The starting design was an antibody Fv modelled against an acyl carrier protein from the Terrabacteria group, with its heavy-chain loops over a largely hydrophobic patch and its light-chain loops along an acidic stretch. Nothing here was measured for binding; all structures and outcomes came from computational prediction.

Target: MKDRILNILKSMDDSVDYVSETKLIDDKVIDSLTLTALISELESEFNIEIDMDDIVPENFNSVDAMTELVERLQDEQ

Starting design: VH: QVQLVQSGAEVKKPGSSVKVSCKASGGTINRPALSWVRQAPGQGLEWMGGILTTVDMTNYAQKFQGRVTITADESSAYMELSSLRSEDTAVYYCATWVREPGNKRVTYWGQGTLVTVSS VL: DIQMTQSPSTLSASVGDRVTITCRASQNVFRKLAWYQQKPGKAPNLLIYKASNLATGVPSRFSGSGSGTEFTLTISSLQPDDLATYYCQQVSLIWTFGQGTKVEVK

Predicted structure:
Amino acid sequence: MKDRILNILKSMDDSVDYVSETKLIDDKVIDSLTLTALISELESEFNIEIDMDDIVPENFNSVDAMTELVERLQDEQ
Amino acid sequence: QVQLVQSGAEVKKPGSSVKVSCKASGGTINRPALSWVRQAPGQGLEWMGGILTTVDMTNYAQKFQGRVTITADESSAYMELSSLRSEDTAVYYCATWVREPGNKRVTYWGQGTLVTVSS
Amino acid sequence: DIQMTQSPSTLSASVGDRVTITCRASQNVFRKLAWYQQKPGKAPNLLIYKASNLATGVPSRFSGSGSGTEFTLTISSLQPDDLATYYCQQVSLIWTFGQGTKVEVK
């Protein structure tokens, strides 16, 4: 699952070391256009619903946080 | 309860800009999203853009990209529309979501601001 | 962008009739769908959120159903106070409204 999320991120911007990054949102490594596309790609790839309440730095600051979010939403939905 | 109070009606000339404000009254605002929606006379609702304050992110409808700027400070949100033309004559609304206990969703709408664009 | 298509555009019905309005999304929106009522000169009021949840204070004659790409708003027994235009909306980082359905009473 983490590798699939990494592939989505790299398709948008391959210059970032996503594995080591822990402040993707807080340091604005991901801008609003990229975040919008990322959410859409995650919903499509994993057949999940990401709600406005899920869109917080704690869920998107790292690939590990995104992996946990996707796993939780798959279990709930 | 939160009320959204918008700035007053404006009459503008083509080619100018307008900035509409939206202020929450009463209580602390916890708004994961604030949006601007307009409605031309006799027409439907049209989303212009919004701001998601939890991640400091702004999104614009493609139709308005390049002409609209949405900003916010600690008490107010603003929508500025530039290069006005007669087709921009509309009522402009701000709207926000509030998550309430029990995982309920509530939306609040401002009273609307009429912007008239005429020579 | 996601497109939202409502049908019908205008609906004429009698008091007491069952009214059905449909909304079609161009792609899967899951249950991220809201319904609004708007009366002339007023801001829209939320009726339904997350496809089927009735908003606080909305009469129980209103109901919503659907998921994915097909959604329905139903008024079980039309009342005079229900004369309005109704909008569906997909609710995400980008909002998309349907074009509206004007409900008139015969």

Residues are numbered sequentially along each chain, and binder residues are marked heavy or light. In CDR-H2, heavy Val55 rested against target Ile25, Ile55, Val56 and Pro57, and heavy Met57 against target Ser32 and Leu35. Heavy Ala33 and Trp97 flanked target Met52. Heavy Arg99 and Arg105 and light Lys32 and Lys50 formed salt bridges among target Glu43, Asp51 and Asp53. This design was the first reference, and each step was built on and compared with the best design so far.

The first step, heavy T54I with light R31W/L93F, scored far below the reference. Heavy Ile54 had no hydroxyl to keep the threonine's hydrogen bond to the target Ile55 backbone. In CDR-L3, light Leu93 had touched target Thr36, Ile39 and Ile55, whereas phenylalanine reached only Thr36, suggesting a poor fit for the ring. Light Trp31 lay against target Glu49. No one mutation could be singled out.

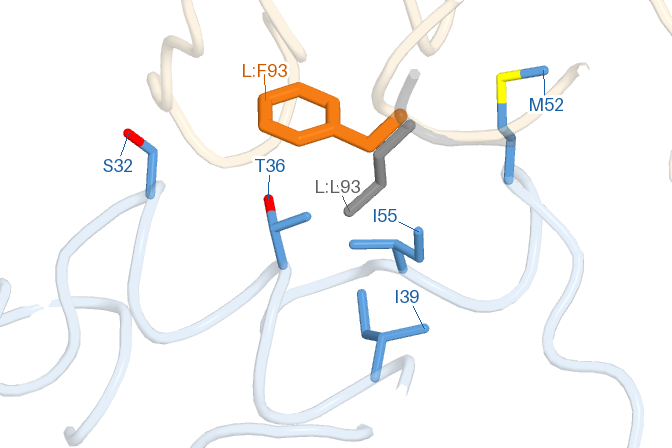
Light L93F near target Thr36, Ile39 and Ile55, with the old side chain gray, the new one orange and target residues blue. These views use one predicted model apiece and draw its polar contacts as dashes; the discussion ignores those that don't recur across predictions.

Heavy P32A/T58I scored level with the reference and was not kept. It removed a glancing contact between heavy Pro32 and target Asp53, and the backbone hydrogen bond from heavy Thr58 to target Ser32. Neither seemed essential here.

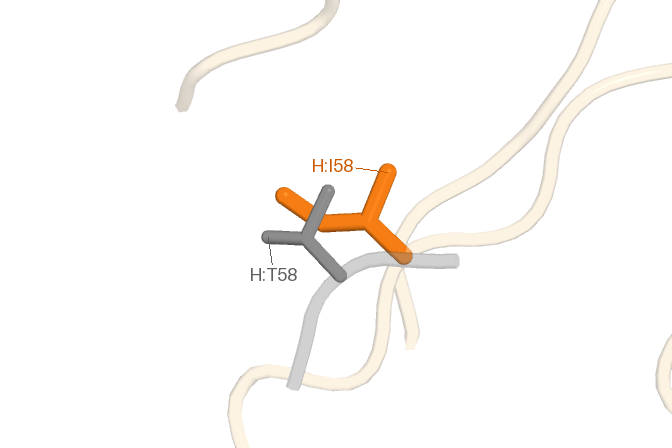
Heavy T58I, with no target residue close enough to draw.

Heavy W97Y with light N28D also left predicted binding about unchanged. The smaller ring in CDR-H3 lost target Met52, while heavy Arg99 moved its salt bridge from target Asp53 to Asp54, perhaps compensating. Light position 28 had no lasting contact either way.

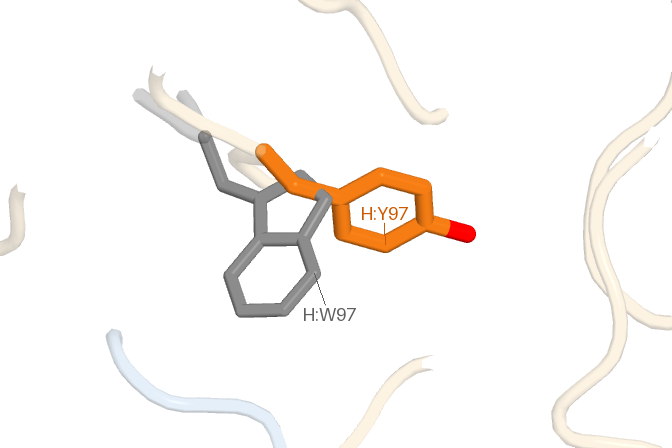
Heavy W97Y, with the old binder laid onto the new pose and no target residue close enough to draw.

Light R31K/K32Y, in CDR-L1, was predicted to diminish binding greatly. Light Lys31 settled against target Glu49. Light Tyr32 kept the hydrogen bond to the target Ile50 backbone but lost the salt bridge to Glu43 and the contact with Glu49. Removing a positive charge from this acidic stretch was the likelier cause.

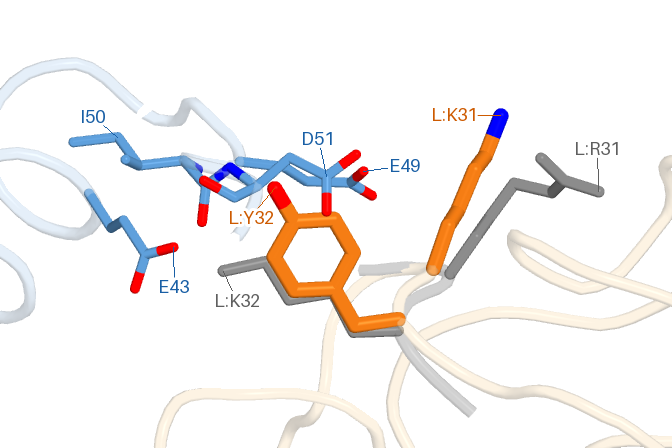
Light R31K/K32Y beside target Glu43, Glu49, Ile50 and Asp51.

Heavy T54R/T58A/N103G was neither a better nor a poorer predicted binder, and the starting design remained the reference. Heavy Arg54 exchanged the hydrogen bond to target Ile55 for a salt bridge to Glu58, while heavy Asp56 lost its bridge to target Lys28. Heavy Ala58 and Gly103 made no stable contacts. Gains and losses may have cancelled.

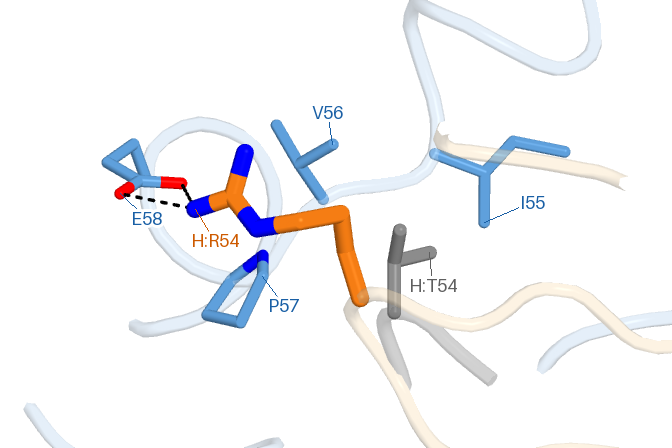
Heavy T54R near target Val56, Pro57 and Glu58.

Heavy V55F with light R31Y/K32Y was expected to be a much weaker binder. The complex could not be modelled reliably, so its contacts could not be read. Phenylalanine may have crowded the valine's hydrophobic site, but the variant also removed light Lys32 again.

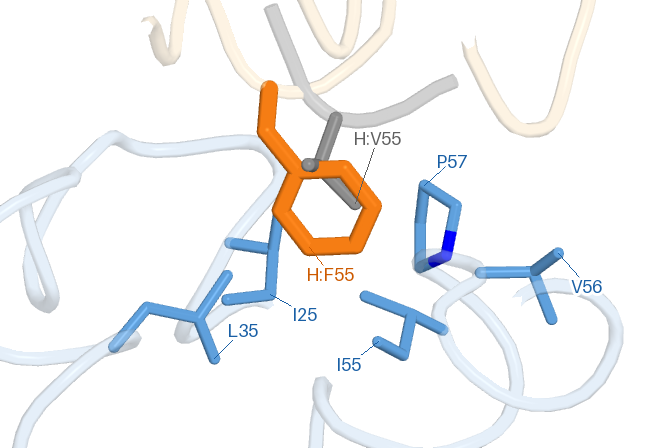
Heavy V55F among target Ile25, Leu35, Ile55, Val56 and Pro57.

Heavy L52P/D56S/T58I scored below the reference. Proline gave up the leucine's contact with target Ile55, serine lost the salt bridge to target Lys28, and neighbouring heavy Thr54 came away from the target. Since T58I had been tolerated earlier, the lost charge or a proline-induced distortion of CDR-H2 seemed more likely responsible.

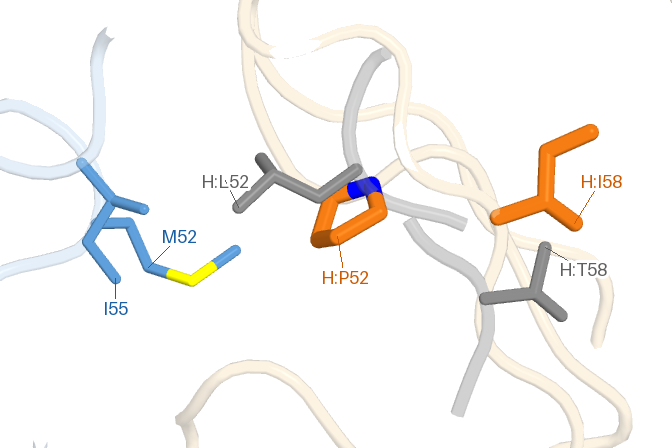
Heavy L52P/T58I, with target Met52 and Ile55.

Heavy R105Y with light F30L/R31H was predicted to boost binding and became the reference. Heavy Tyr105 replaced a salt bridge to target Asp51 with packing there and hydrogen bonds to Asp51 and Asp53. Light Leu30 covered less than phenylalanine had but kept target Glu43 and Glu49. Light His31 hydrogen-bonded to Glu49, which the arginine had only grazed, and heavy Asn59 gained a bond to target Ser32. Well-placed neutral donors apparently served these carboxylates well.

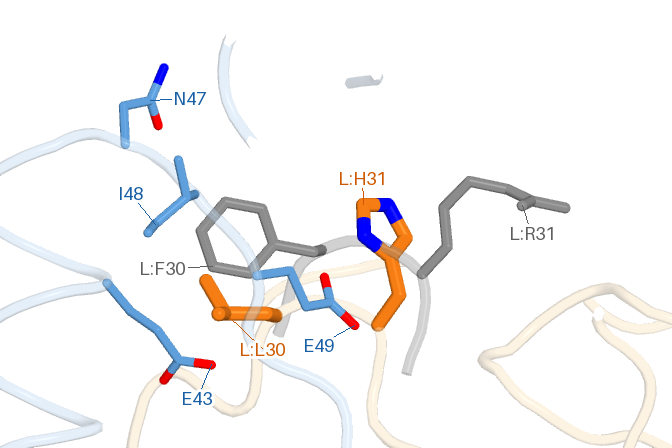
Light F30L/R31H along target Glu43, Asn47, Ile48 and Glu49.

Heavy A33M/V55I with light L93M scored above that reference and replaced it. In CDR-H1, heavy Met33 packed against target Met52, which alanine by then scarcely reached. Heavy Ile55 kept all the valine's partners with an extra carbon, and light Met93 traded target Ile39 for Leu35. Fuller hydrophobic packing probably explained the gain, though the mutations were not separated.

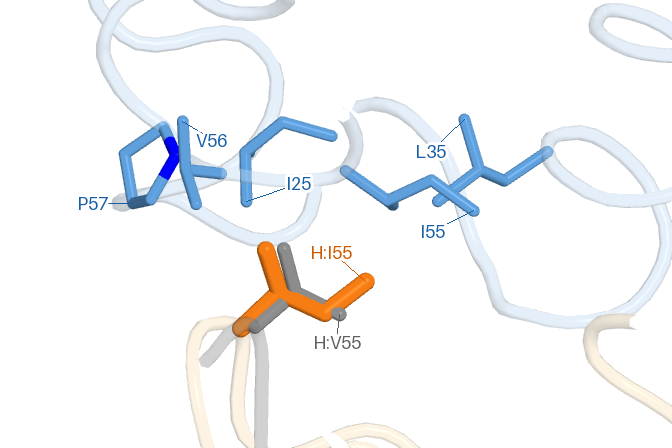
Heavy V55I among target Ile25, Leu35, Ile55, Val56 and Pro57.

Heavy D56N/R99Q with light L30G gave a poorer predicted binder. Heavy Asn56 kept the backbone hydrogen bond to target Lys28, but heavy Gln99 offered only a hydrogen bond and packing at target Asp53, where arginine had formed salt bridges to Asp51 and Asp53. Light Gly30 lost target Glu43 and most of its contact with Glu49. Either loss could have mattered.

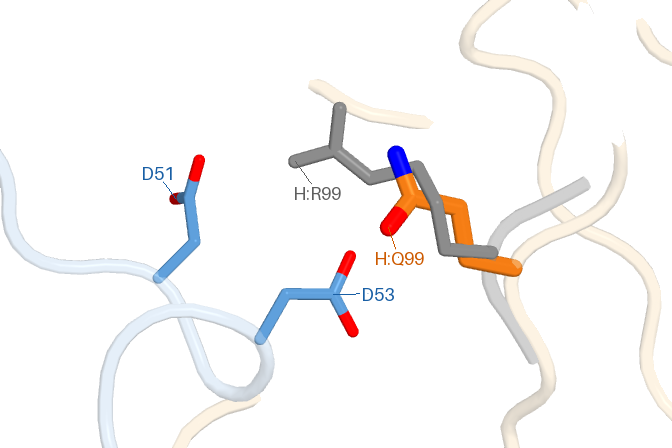
Heavy R99Q beside target Asp51 and Asp53.

Heavy T54I/I55W scored far below the reference. Tryptophan reached the same hydrophobic residues and target Leu35 as well, but heavy Ile54 lost contact, the backbone hydrogen bonds to target Lys28 disappeared, and heavy Leu52 and Met57 each lost a hydrophobic partner. The bulky ring may have levered the loop away, although T54I could have contributed.

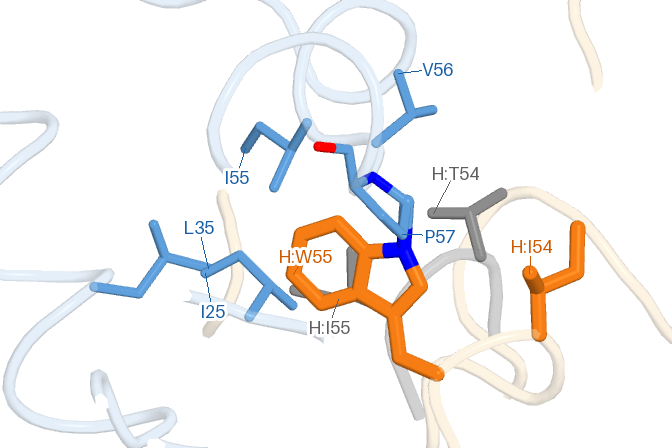
Heavy T54I/I55W against target Ile25, Leu35, Ile55, Val56 and Pro57.

Heavy T54R with light A55K was expected to be a stronger binder and was carried forward. The contacts explained little. Heavy Arg54 touched target Val56 without the threonine's hydrogen bond, and light Lys55, in CDR-L2, had no stable partner. Elsewhere, light Lys50 gained a salt bridge to target Glu49. Extra positive charge may have suited this acidic protein, although T54R had earlier been part of a neutral step.

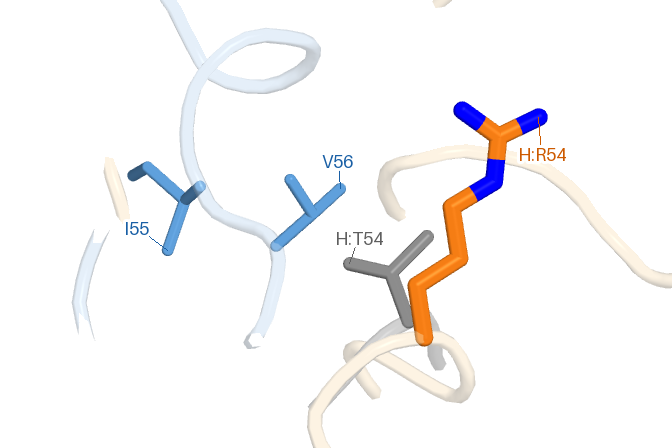
Heavy T54R beside target Ile55 and Val56.

Heavy Y105R with light L30Y was predicted to diminish binding. Heavy Arg105 regained its salt bridge to target Asp51, but light Lys50 lost its own, as though the two competed. Light Tyr30 added a hydrogen bond to the target Glu43 backbone, which did not rescue the pair.

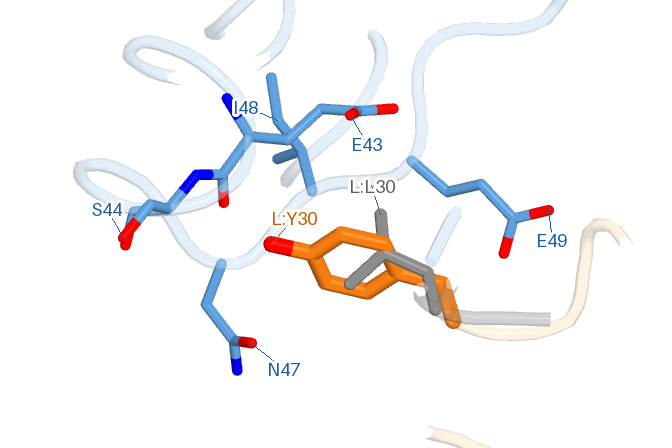
Light L30Y near target Glu43, Asn47, Ile48 and Glu49.

Heavy M57W with light L30K/S92M made a much poorer predicted binder. Methionine had lain across target Asp31, Ser32 and Leu35; tryptophan contacted only Ser32, and heavy Asn59 lost its hydrogen bond there. Light Lys30 kept the leucine's contacts without forming a salt bridge. Light Met92 gained packing around target Met52, so disruption of CDR-H2 looked the likelier problem.

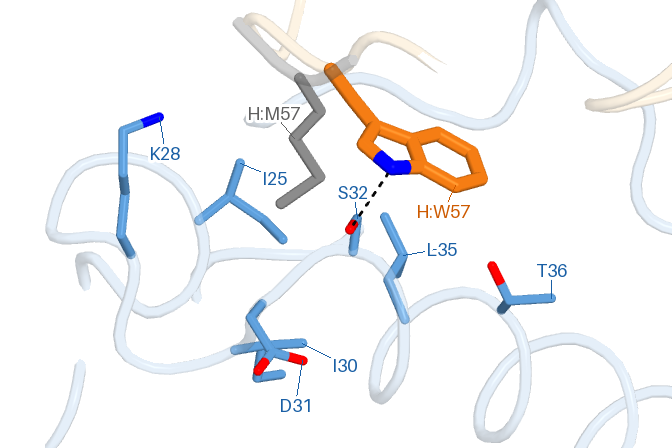
Heavy M57W near target Asp31, Ser32 and Leu35.

Heavy M33Y/M57I/R99Q likewise scored far below the reference. Heavy Tyr33 still met target Met52, but heavy Ile57 lost target Asp31 and Leu35, and heavy Gln99 only brushed target Asp53. Like tryptophan, branched isoleucine seemed unable to match methionine's flexible reach, though the missing salt bridge may also have counted.

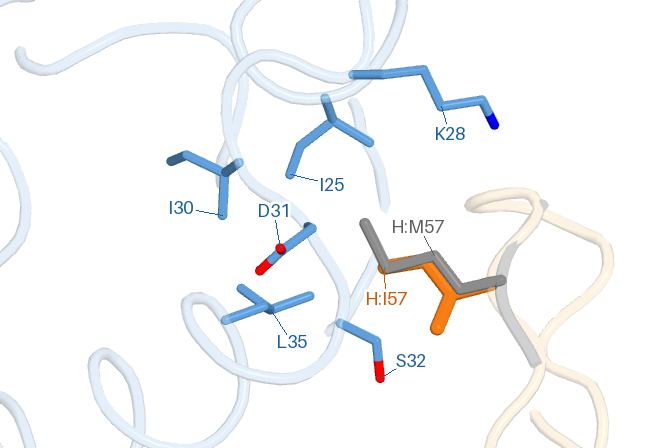
Heavy M57I near target Asp31, Ser32 and Leu35.

Heavy P32N with light L30R/S92R was expected to bind much more weakly. Light Arg30 hydrogen-bonded to the backbone of target Glu43 and Ile48, and light Arg92 formed a salt bridge to Glu43. However, heavy Asn32 lost the contacts proline now made with target Met52 and Asp53, and heavy Trp97 and Tyr105 drew back from target Asp53 and Asp51. Added charge apparently could not make up for looser packing.

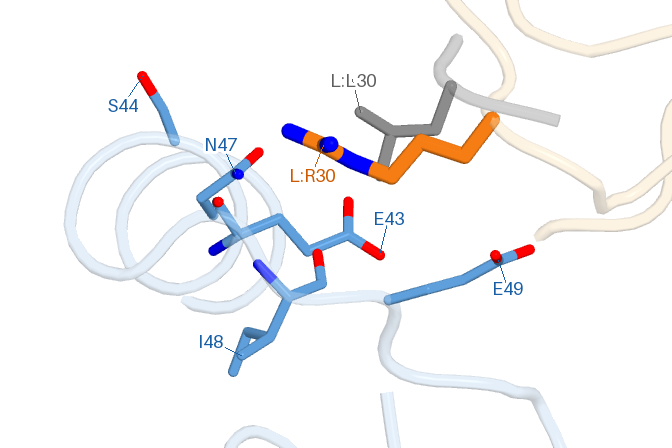
Light L30R near target Glu43, Ile48 and Glu49.

Heavy M33E/R54T/I55V scored below the reference. Heavy Thr54 recovered its hydrogen bond to target Ile55, while heavy Val55 lacked the backbone bond to target Lys28. Heavy Glu33 still touched target Met52, but heavy Pro32 and Trp97 no longer did. A carboxylate plausibly sat badly against a methionine flanked by aspartates, though the reversions may have shared the cost.

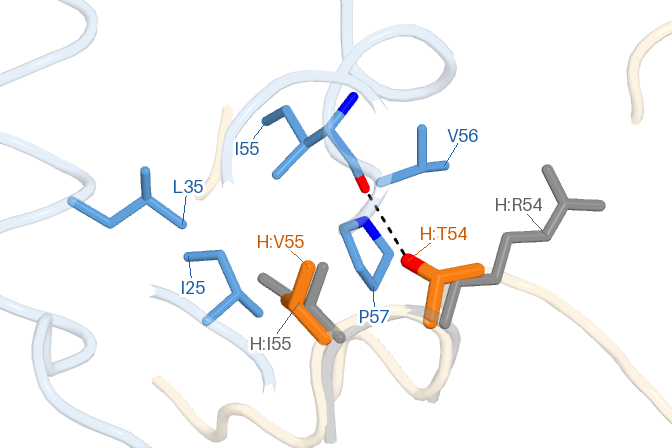
Heavy R54T/I55V by target Ile25, Ile55, Val56 and Pro57.

Heavy I55K/D56A with light K50S was predicted to diminish binding severely, and no trustworthy model of the complex emerged. It put a charge into the hydrophobic site and removed side chains that had formed salt bridges to target Lys28, Glu49 and Asp51. Any of these might have unseated the antibody.

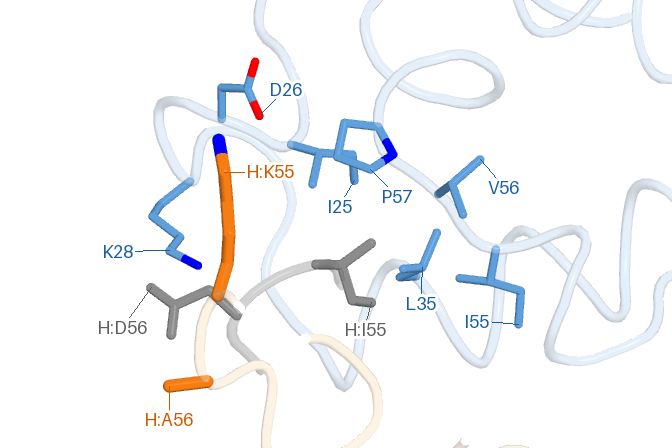
Heavy I55K/D56A laid onto the earlier design's pose, near target Ile25, Lys28, Ile55 and Val56.

The best design therefore carried heavy A33M/T54R/V55I/R105Y and light F30L/R31H/A55K/L93M. It scored far above the start, and its interface was predicted with confidence.

Final design: VH: QVQLVQSGAEVKKPGSSVKVSCKASGGTINRPMLSWVRQAPGQGLEWMGGILTRIDMTNYAQKFQGRVTITADESSAYMELSSLRSEDTAVYYCATWVREPGNKYVTYWGQGTLVTVSS VL: DIQMTQSPSTLSASVGDRVTITCRASQNVLHKLAWYQQKPGKAPNLLIYKASNLKTGVPSRFSGSGSGTEFTLTISSLQPDDLATYYCQQVSMIWTFGQGTKVEVK

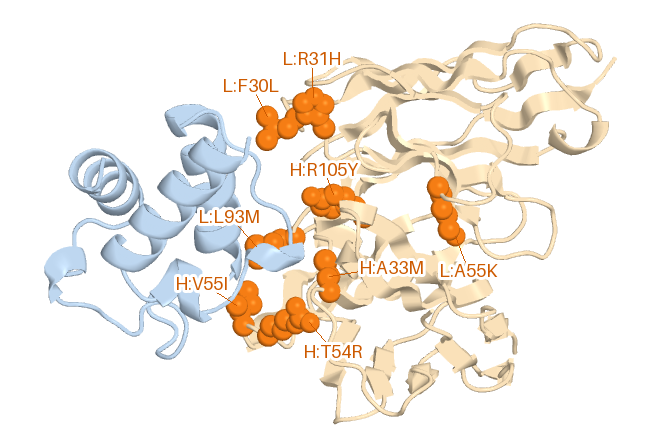
The whole final complex, with the target pale blue, the binder pale orange and side chains that differ from the start as orange spheres.

Because mutations always came in groups, the preference at any one position remained an inference. On the hydrophobic surface, the predictions favored aliphatic side chains: isoleucine at heavy 55 against target Ile25, Ile55, Val56 and Pro57, methionine at heavy 57 and light 93 around target Leu35, and methionine at heavy 33, with heavy Pro32, against target Met52. Along the acidic stretch, they favored light Lys32, light Lys50 and heavy Arg99 for salt bridges, supported by light Leu30, light His31 and heavy Tyr105. Heavy Asp56 faced target Lys28, and heavy 54 accepted threonine or arginine, with arginine in the best design. They disfavored aromatic rings at heavy 55, heavy 57 and light 93, isoleucine at heavy 54 or 57, charges at heavy 33 or 55, removal of the salt-bridging side chains, and new positive charge bought at the expense of packing.